Side-chain recognition between a helical minibinder and ribosomal protein bL25

The surface that the binder covered on bL25, a protein of the bacterial large ribosomal subunit, was built mainly from strands and loops. It was rich in acidic side chains, with a few basic ones and patches of leucine, methionine and proline set among them. The binder, a chain of 89 residues, laid two helices across it. All structures and binding effects described here came from computation, and none was measured.

Target sequence: METVEIQIEPRDSGSKGKVKELRRQGKLPGVFYGPKAQAVPLELDRKEFLSRVADLEGSRLIRIKSASPLLADRVALVKEMQFHPVTGEVVHADFYEVDLTAKIRVKVPLHFVGKAEGVVRGGILQPVVREVEVECLPMDIPEYFNVEVSALDIGHSLHITDLPMREGVVAVYETNFTLVTVVPPTVEEAPAAEAAPAVVVEGAEAPAAAPEEKKKEESSES

Starting binder sequence: LEALIRRLRAMIRAIREALRKLLIELIMVEREEREDEDADEEMKRRYERRKMMIRRMMRRLRRILRRLEYMHDEALIMLQRARMRARNQ

Co-folded model of the target and the binder:
């Protein structure tokens, strides 16, 4: 886990017009909150936020630099980001306070690596989940987990208990749920049941001795 | 290969613990600096020197950690592939 320092200042909780003005000035509005902290509205430079945090996969610990004692020397994670529905630009960010000595629960993305044998045979790799929840110290949060799928054949799955964990990271689950499975090809193909049979042995009608033939000799109508 | 993974995990754990302690110390120094309203110029230089030393140590440990994590992840993938091949035979 890498840490970054970002200058963040508290702001007044303002009307829609004040928030639009912040964005026009290149600032990103947000909120800081946590189990030990009351919600504090904040603002920060949008370019700095994007370059240091938002454009990277995985979580970053943020050391907040501020003149205000409300935010000074606090450590946070970005809990959520809100995006403009048309432009796709970030418009708001939620910062969650973390305690470096206490374990937290976070979701970590999964990367499926390798080519499953079932896929080579025409199956479809079907991820059931894209991330898993783990409990660990904030400094130990993995950016992602690599899930090796090469040995999966059609009809096989990997479950949460099959995921190898790094030291200090514990998966949080109540059931042994499936991470990924390989399913058979789509069902729109015609059933193979109509495949022509192999050669039929007609000579097997050996003159099954006529006297010992059951009623079946009726079928050998001459 | 399992022995290599165990050694890498032990080293990674040690470095992560050291990084965590260094970050906590850096935060504490920054707090002390802020709370020392009467600090003269020499004390301000002492705070800055202390912070610089901590940051330098953290940067070095971060570089080592990234290399170890890469090696660990590579070794883990190799182990999983070997175990999967044995299971399929």
């Amino acid at each position: 886990m890498e840490t970054v320092e970002i200058q963040i200042e508290p702001r007044d909780s303002g009307s829609k017009g004040k928030v639009k003005e912040l964005r026009r000035q290149g600032k990103l509005p947000g909120v800081f909150y946590g189990p030990k902290a009351q919600a504090v509205p904040l603002e920060l430079d949008r370019k700095e936020f994007l370059s240091r945090v938002a454009d990277l996969e995985g979580s970053r610990l943020i050391r907040i630099k501020s003149a205000s004692p409300l935010l000074a020397d606090r450590v946070a994670l970005v809990k959520e980001m809100q995006f403009h529905p048309v432009t796709g630009e970030v418009v708001h960010a939620d910062f969650y306070e973390v305690d470096l000595t206490a374990k937290i629960r976070v979701k970590v993305p999964l990367h499926f690596v390798g080519k499953a044998e079932g896929v080579v045979r025409g199956g479809i790799l079907q991820p059931v989940v894209r991330e898993v929840e783990v409990e660990c110290l904030p400094m130990d949060i993995p950016e992602y987990f690599n899930v090796e799928v090469s040995a999966l054949d059609i009809g096989h799955s990997l479950h949460i208990t099959d995921l190898p964990m790094r030291e200090g990271v514990v998966a949080v689950y109540e059931t042994n749920f499936t991470l990924v499975t390989v399913v058979p090809p789509t069902v729109e193909e015609a059933p193979a049941a109509e495949a022509a049979p192999a050669v039929v042995v007609e000579g097997a009608e050996a003159p099954a001795a006529a006297p010992e033939e059951k009623k079946k000799e009726e079928s050998s109508e001459s | 290969l399992e022995a290599l993974i165990r050694r890498l995990r032990a080293m990674i754990r040690a470095i992560r613990e050291a990084l965590r302690k260094l970050l906590i110390e850096l935060i504490m120094v920054e707090r002390e600096e802020r709370e020392d309203e009467d600090a003269d110029e020499e004390m301000k230089r002492r705070y800055e020197r202390r912070k610089m030393m901590i940051r330098r140590m953290m940067r070095r440990l971060r570089r080592i950690l990234r290399r170890l994590e890469y090696m660990h992840d590579e070794a883990l993938i190799m182990l999983q592939r070997a175990r999967m091949r044995a299971r399929n035979q």

At the outset, the binder's first helix ran from target Glu167, past Met139 and Leu100, to a charged cluster around Arg63 and Asp73. Its second helix reached from the target's N-terminal strand past Arg166 and Pro164 to Glu148 and Ala151. Each mutant was made from, and compared with, the best design so far, called the reference.

Mutant 1. R13K/R20A/E69A ranked lower than the starting design, which remained the reference. Binder Arg13 had formed a salt bridge with target Glu167, binder Arg20 had rested against target Met139, and binder Glu69 had grazed target Arg166. The mutant could not be placed reliably on the target, so its contacts were unknown. Alanine lacks the long aliphatic stem with which arginine can cover a methionine, a plausible cost, though the three mutations were not separated.

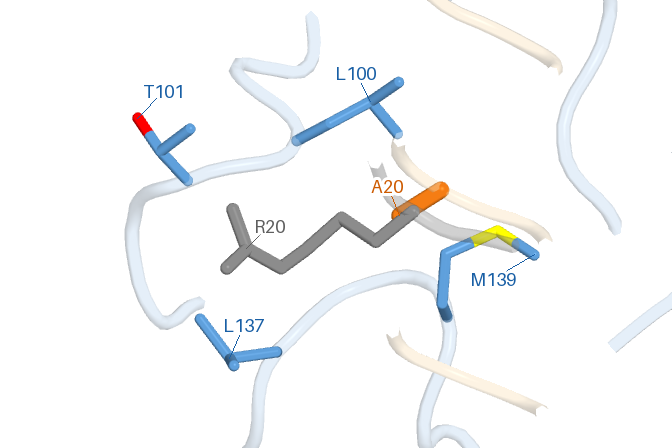
The R20A site beside target Leu100, Thr101, Leu137 and Met139, with the old side chain in gray, the new one in orange and target residues in blue. Throughout, dashed lines are the polar contacts of just the one model drawn; only those that persist from model to model count as bonds in the text.

Mutant 2. Q80M gave a predicted gain and became the reference. On the second helix, Gln80 had made only glancing contact with target Glu148 and Pro164, whereas methionine settled against both and against Val147. Elsewhere, binder Arg9 gained a hydrogen bond to the backbone of target Met165, and binder His72 and Met84 met target Arg166 and Leu158, respectively. The gain belonged to this one mutation, probably because a flexible nonpolar side chain suited the largely hydrophobic patch better than an amide did.

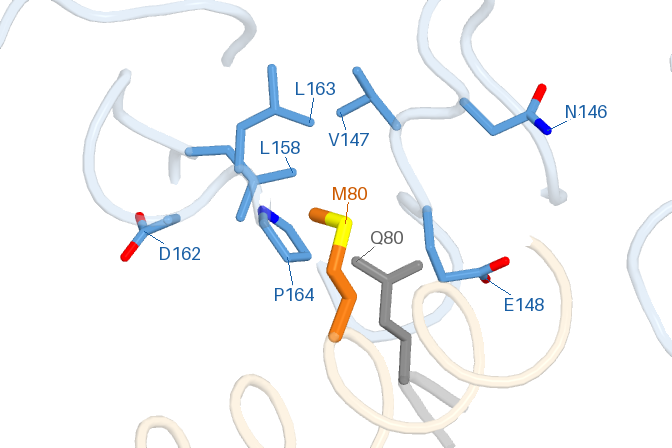
Q80M among target Val147, Glu148, Leu158, Leu163 and Pro164.

Mutant 3. With I24K/L26E/M80I, predicted affinity fell. In the reference, binder Ile24 lay at the edge of target Leu100 and Thr101, binder Leu26 leaned on target Arg63, and Met80 occupied the patch just described. No dependable binding geometry emerged for the mutant. Two nonpolar side chains had become charged, and a flexible one had become shorter and branched; any of these could have spoiled the fit.

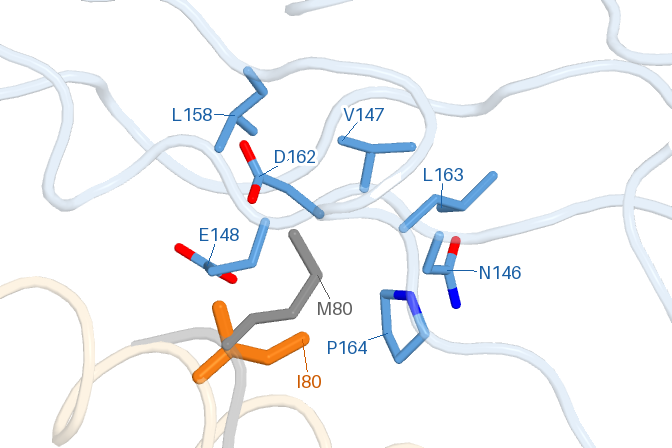
M80I with target Val147, Glu148, Leu163 and Pro164.

Mutant 4. D40S/H72I/I77M ranked higher and was carried forward. Binder position 40, in a loop, made no lasting contact before or after. Isoleucine at 72 gave up the histidine's contact with target Arg166, while binder Glu69 gained a salt bridge to that arginine. Met77 lay against target Asn146 and Glu148, as Ile77 had. The new ion pair or the methionine's flexibility may have helped, but the contacts did not single out a cause.

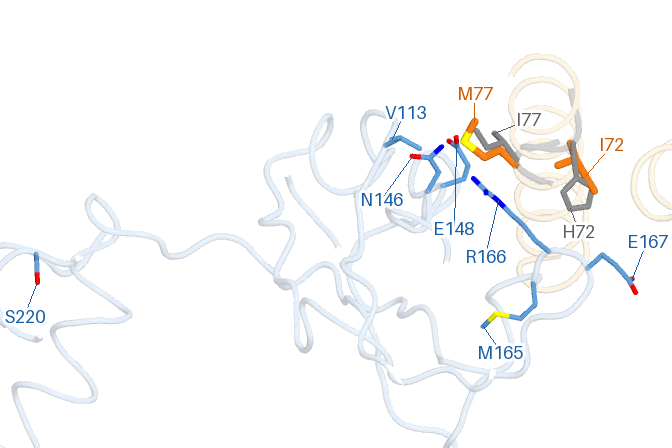
I77M and H72I with target Val113, Asn146, Glu148 and Arg166.

Mutant 5. A predicted loss followed E30Y/E69D/M77R. Binder Glu30 had bridged target Arg63 and Lys65, despite the nearby acids Glu5 and Asp73. Tyrosine exchanged those bridges for a hydrogen bond to Glu5 and packing against Arg63, with which binder Leu23 and Leu26 lost contact. The shorter Asp69 scarcely reached target Arg166. Binder Arg77 met target Val113 and paired with Glu148, but these and a few other new contacts apparently did not repay what had been lost.

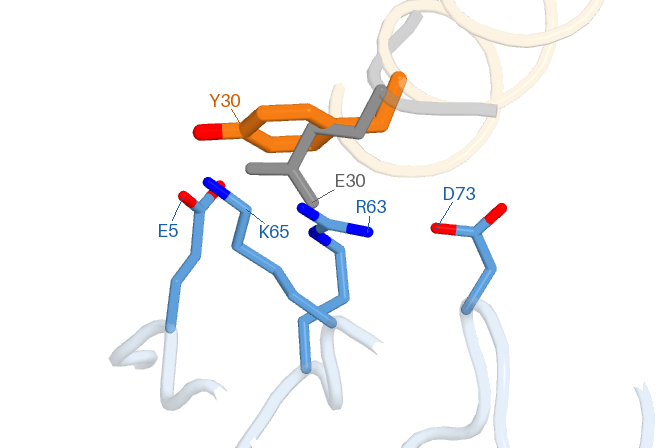
E30Y amid target Glu5, Arg63, Lys65 and Asp73.

Mutant 6. R9S/R62V/R87Y ranked far lower. Binder Arg9 had hydrogen-bonded to the backbone of target Met165 and lain along Glu167, binder Arg62 had brushed target Thr3, and binder Arg87 had formed a salt bridge with target Asp162. The mutant's position on the target was uncertain. Removing three positive charges at once may have eroded the match to a mostly acidic surface.

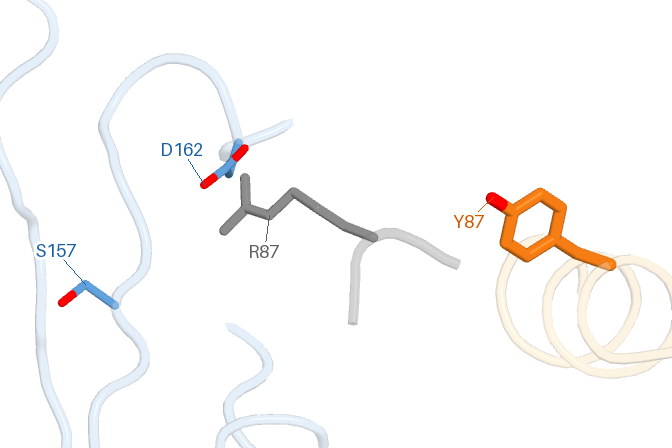
R87Y near target Ser157 and Asp162, with the mutant superimposed on the reference pose.

Mutant 7. Predicted affinity fell steeply with E30T/R66N/M77H. The mutations removed the charges through which binder Glu30 held target Arg63 and Lys65 and binder Arg66 held target Glu2. They also replaced the methionine lying over target Asn146 and Glu148. No trustworthy complex was obtained. This second loss involving Glu30 suggested that its carboxylate mattered, although position 77 had also changed both times.

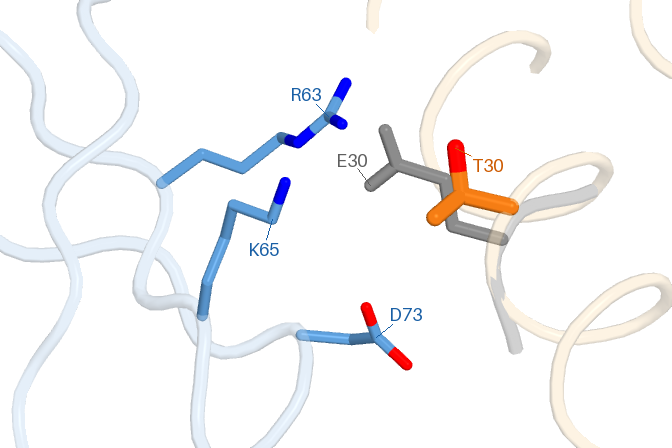
E30T facing target Arg63, Lys65 and Asp73.

Mutant 8. R9G/I72D/L76M raised predicted affinity and became the reference. Binder Ile72 had lacked a steady partner, whereas aspartate formed a salt bridge with target Arg166. Met76 kept the leucine's contact with target Pro164 and extended to Arg166. Binder Ile12 and Glu69 also packed against that arginine, although Glu69 lost its salt bridge. Gly9 gave up the contacts with target Met165 and Glu167. Enclosing Arg166 with both charged and nonpolar groups plausibly outweighed the losses.

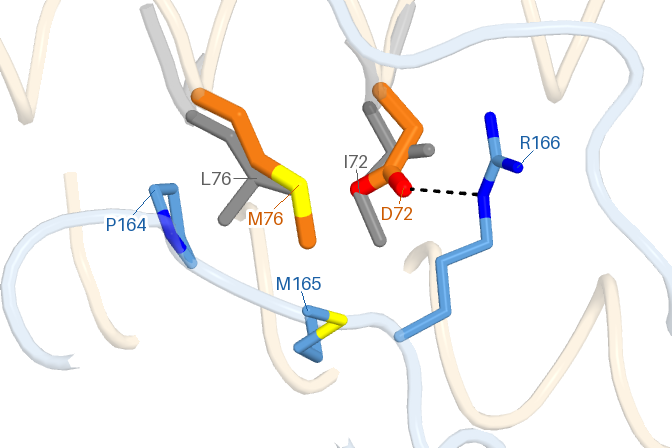
L76M and I72D alongside target Pro164, Met165 and Arg166.

Mutant 9. L23R/L26Q/R31F brought a large predicted loss. Binder Leu23 had nestled among target Arg63, Leu100 and Met139, with binder Leu26 also against Arg63, while binder Arg31 had only skimmed target Asp73. The mutant could not be docked with any certainty. A likely difficulty was the replacement of both leucines by polar residues, one of which would bring a positive charge close to target Arg63.

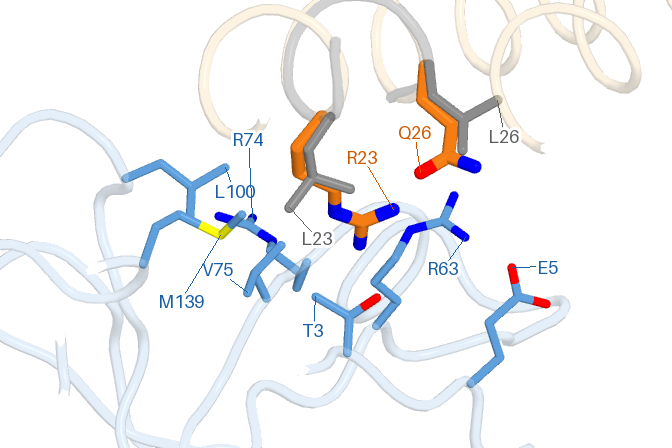
L23R and L26Q, overlaid on the reference pose, with target Arg63, Val75, Leu100 and Met139.

Mutant 10. R16W on its own ranked lower. Binder Arg16 had lain against target Asp140 and hydrogen-bonded to its backbone, at the price of sitting near the like charge of target Arg166. Tryptophan instead contacted target Met1 and Met139. Relieving the repulsion and adding nonpolar contact were not enough, which suggested that the polar link to Asp140 was worth more, or that the bulky ring fitted poorly.

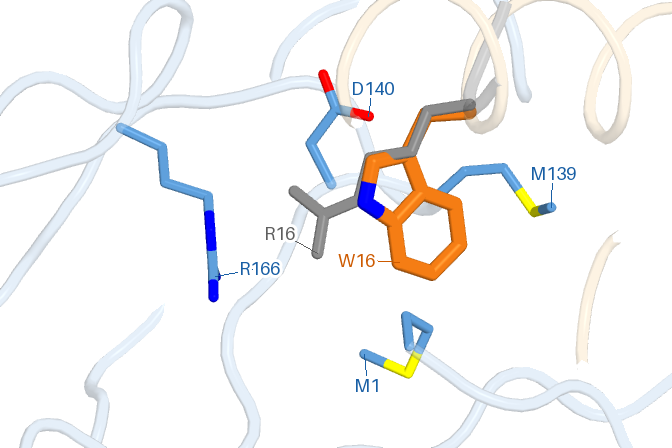
R16W with target Met1, Met139, Asp140 and Arg166.

Mutant 11. For I12D/I27K/R87H, predicted affinity fell sharply. Binder Ile12 had flanked target Arg166, binder Ile27 had sat loosely among target Arg63, Asp73, Val75 and Leu100, and binder Arg87 had paired with target Asp162. The mutant's binding mode was unresolved. Although each new charge had a possible partner nearby, stripping water from charged groups is costly, and histidine would have been a poor substitute in the salt bridge.

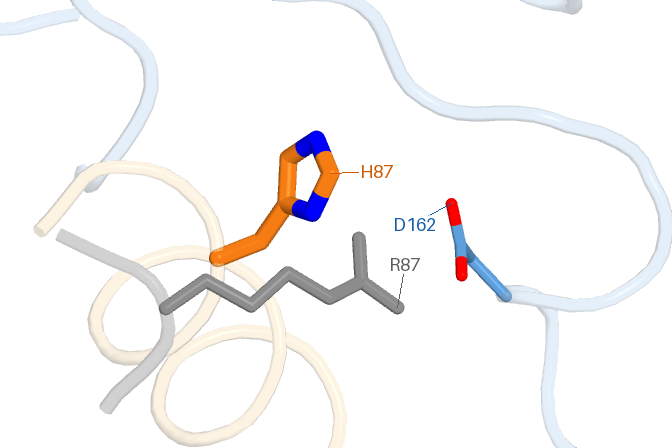
R87H opposite target Asp162, with the mutant placed in the reference pose.

Mutant 12. A10R/R13K/R16N produced a predicted gain and took over as the reference. Binder Arg13 had paired with target Glu167, but lysine turned to Asp140. Binder Asn16 hydrogen-bonded to the same aspartate without putting a positive charge beside target Arg166, and binder Glu69 regained its bridge to that arginine. Arg10 just reached target Glu167, where alanine had made no steady contact. R13K had also been part of mutant 1, so its effect either depended on its companions or was outweighed by them.

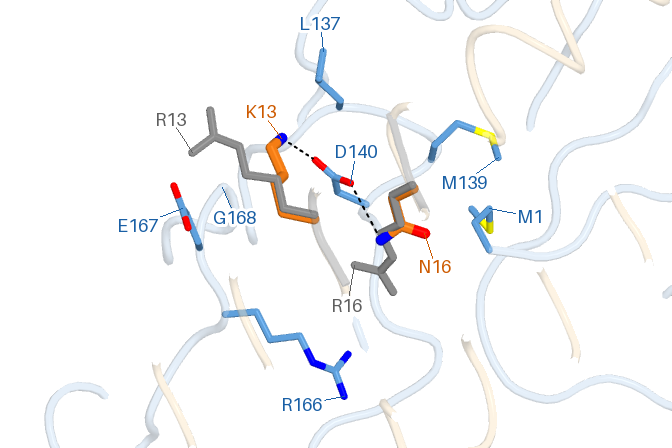
R16N and R13K near target Met139, Asp140, Arg166 and Glu167.

Mutant 13. R10P/I27V/R66N ranked much lower. Proline kept the marginal contact with target Glu167, and Val27 packed against target Asp73, which isoleucine had only grazed. Asn66, however, lost the salt bridge to target Glu2. Binder Lys13 also parted from target Asp140, and binder Arg85 lost its packing with target Ala151. Proline, which cannot donate a backbone hydrogen bond, may have disturbed the first helix, and R66N had now figured in two large losses.

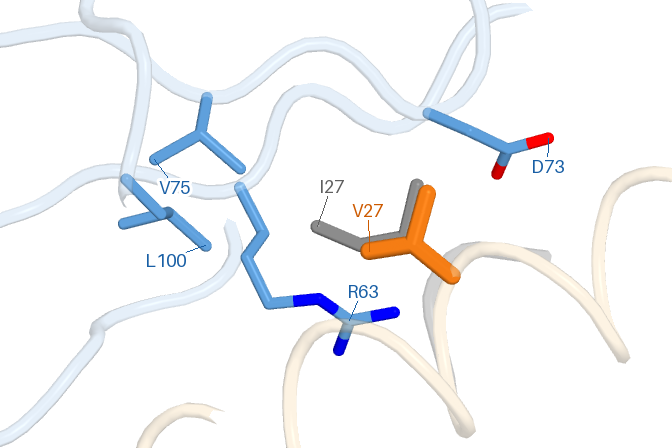
I27V among target Arg63, Asp73, Val75 and Leu100.

Mutant 14. The single mutation I12G led to a predicted loss. Binder Ile12 had rested against target Arg166, and glycine offered nothing in its place. The salt bridges from binder Lys13 to target Asp140 and from binder Glu69 to target Arg166 also disappeared, though binder Met80 gained contact with target Leu158. The isoleucine seemed to support the neighbouring ion pairs, through its bulk or by keeping the helix firmer than glycine could.

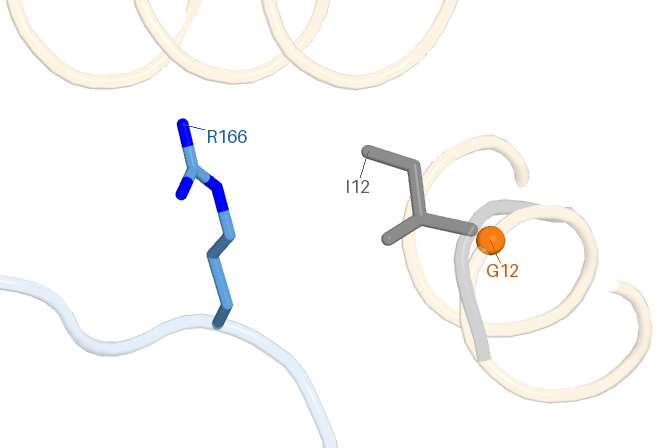
I12G next to target Arg166.

Mutant 15. N16S/M76D/R85W lowered predicted affinity greatly. In the reference, binder Asn16 bonded to target Asp140, binder Met76 covered target Pro164, Met165 and Arg166, and binder Arg85 paired with target Glu117 while touching Ala151. The mutant found no well-defined placement. A short carboxylate at 76 would have been a poor cover for the proline-containing loop, even with Arg166 close by, but the other two mutations also put polar links at risk.

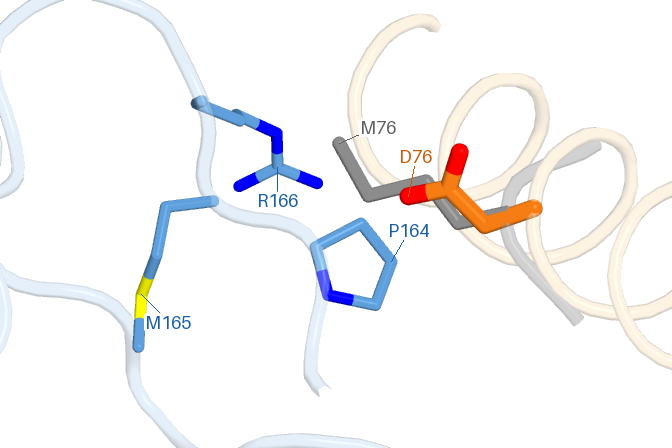
M76D by target Pro164, Met165 and Arg166, with the mutant mapped onto the reference pose.

Mutant 16. R34W/R62D/R85G ranked far lower, leaving the reference unchanged. Binder Arg34 had touched target Ala72 and bridged to Asp73, whereas tryptophan lay against Pro69. At binder position 62, a hydrogen bond to the backbone of target Met1 gave way to one with the backbone of Glu2, which put two acids side by side. Gly85 lost the bridge to target Glu117, and binder Met84 came away from target Ala151 and Leu152. As in mutant 6, shedding three arginines appeared to suit this acidic surface badly.

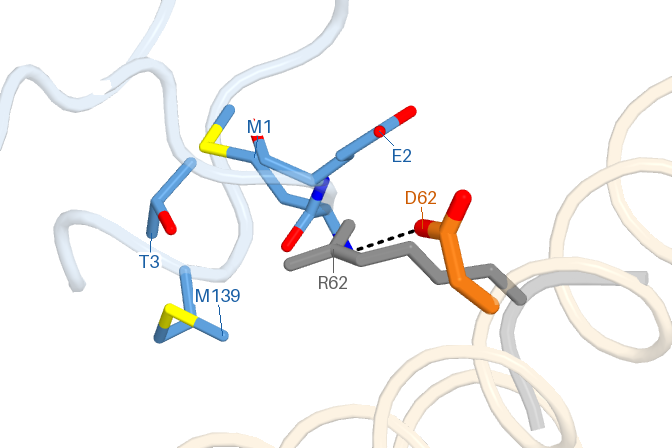
R62D with target Met1, Glu2, Thr3 and Met139.

The best design overall was mutant 12, which ranked far higher than the start and had a confidently predicted interface. It had accumulated R9G/A10R/R13K/R16N/D40S/H72D/L76M/I77M/Q80M through mutants 2, 4, 8 and 12.

Final binder sequence: LEALIRRLGRMIKAINEALRKLLIELIMVEREEREDEDASEEMKRRYERRKMMIRRMMRRLRRILRRLEYMDDEAMMMLMRARMRARNQ

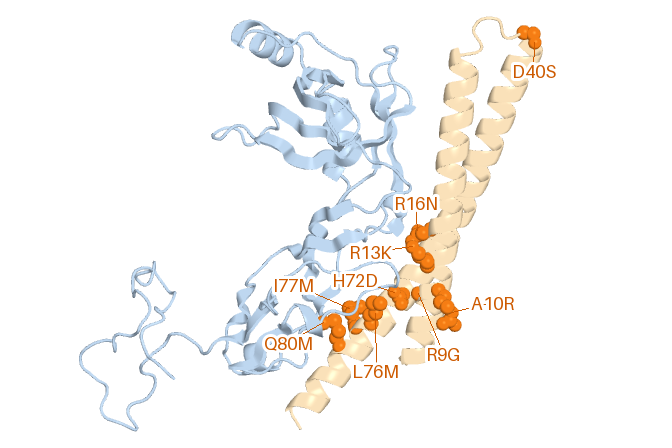
The whole final complex, with the target in pale blue, the binder in pale orange and the side chains that differ from the start as orange spheres.

On the binder's second helix, the predictions favored flexible nonpolar side chains at 76, 77, 80 and 84, all methionine, covering the target from Pro164 past Val147 to Leu158. Of these, only Met80 was shown to help in isolation. Target Arg166 was best served by a ring of binder acids at 69, 72 and 73, with Ile12 and Met76 packed alongside. On the first helix, the favored design offered Lys13 and a neutral hydrogen-bonding Asn16 to target Asp140, and kept Arg20, Leu23, Ile24 and Leu26 over the patch formed by target Arg63, Leu100 and Met139.

The predictions also favored keeping the outlying charge pairs: binder Glu30 with target Arg63 and Lys65, and binder arginines 34, 66, 85 and 87 with target Asp73, Glu2, Glu117 and Asp162, respectively. The clearest things to avoid were tryptophan at binder position 16 and glycine at 12, each tested alone. Combined mutants further argued against placing charges at the binder's nonpolar positions 12, 23, 24, 26, 27 and 76, introducing proline into the first helix, and removing several acid-facing arginines together.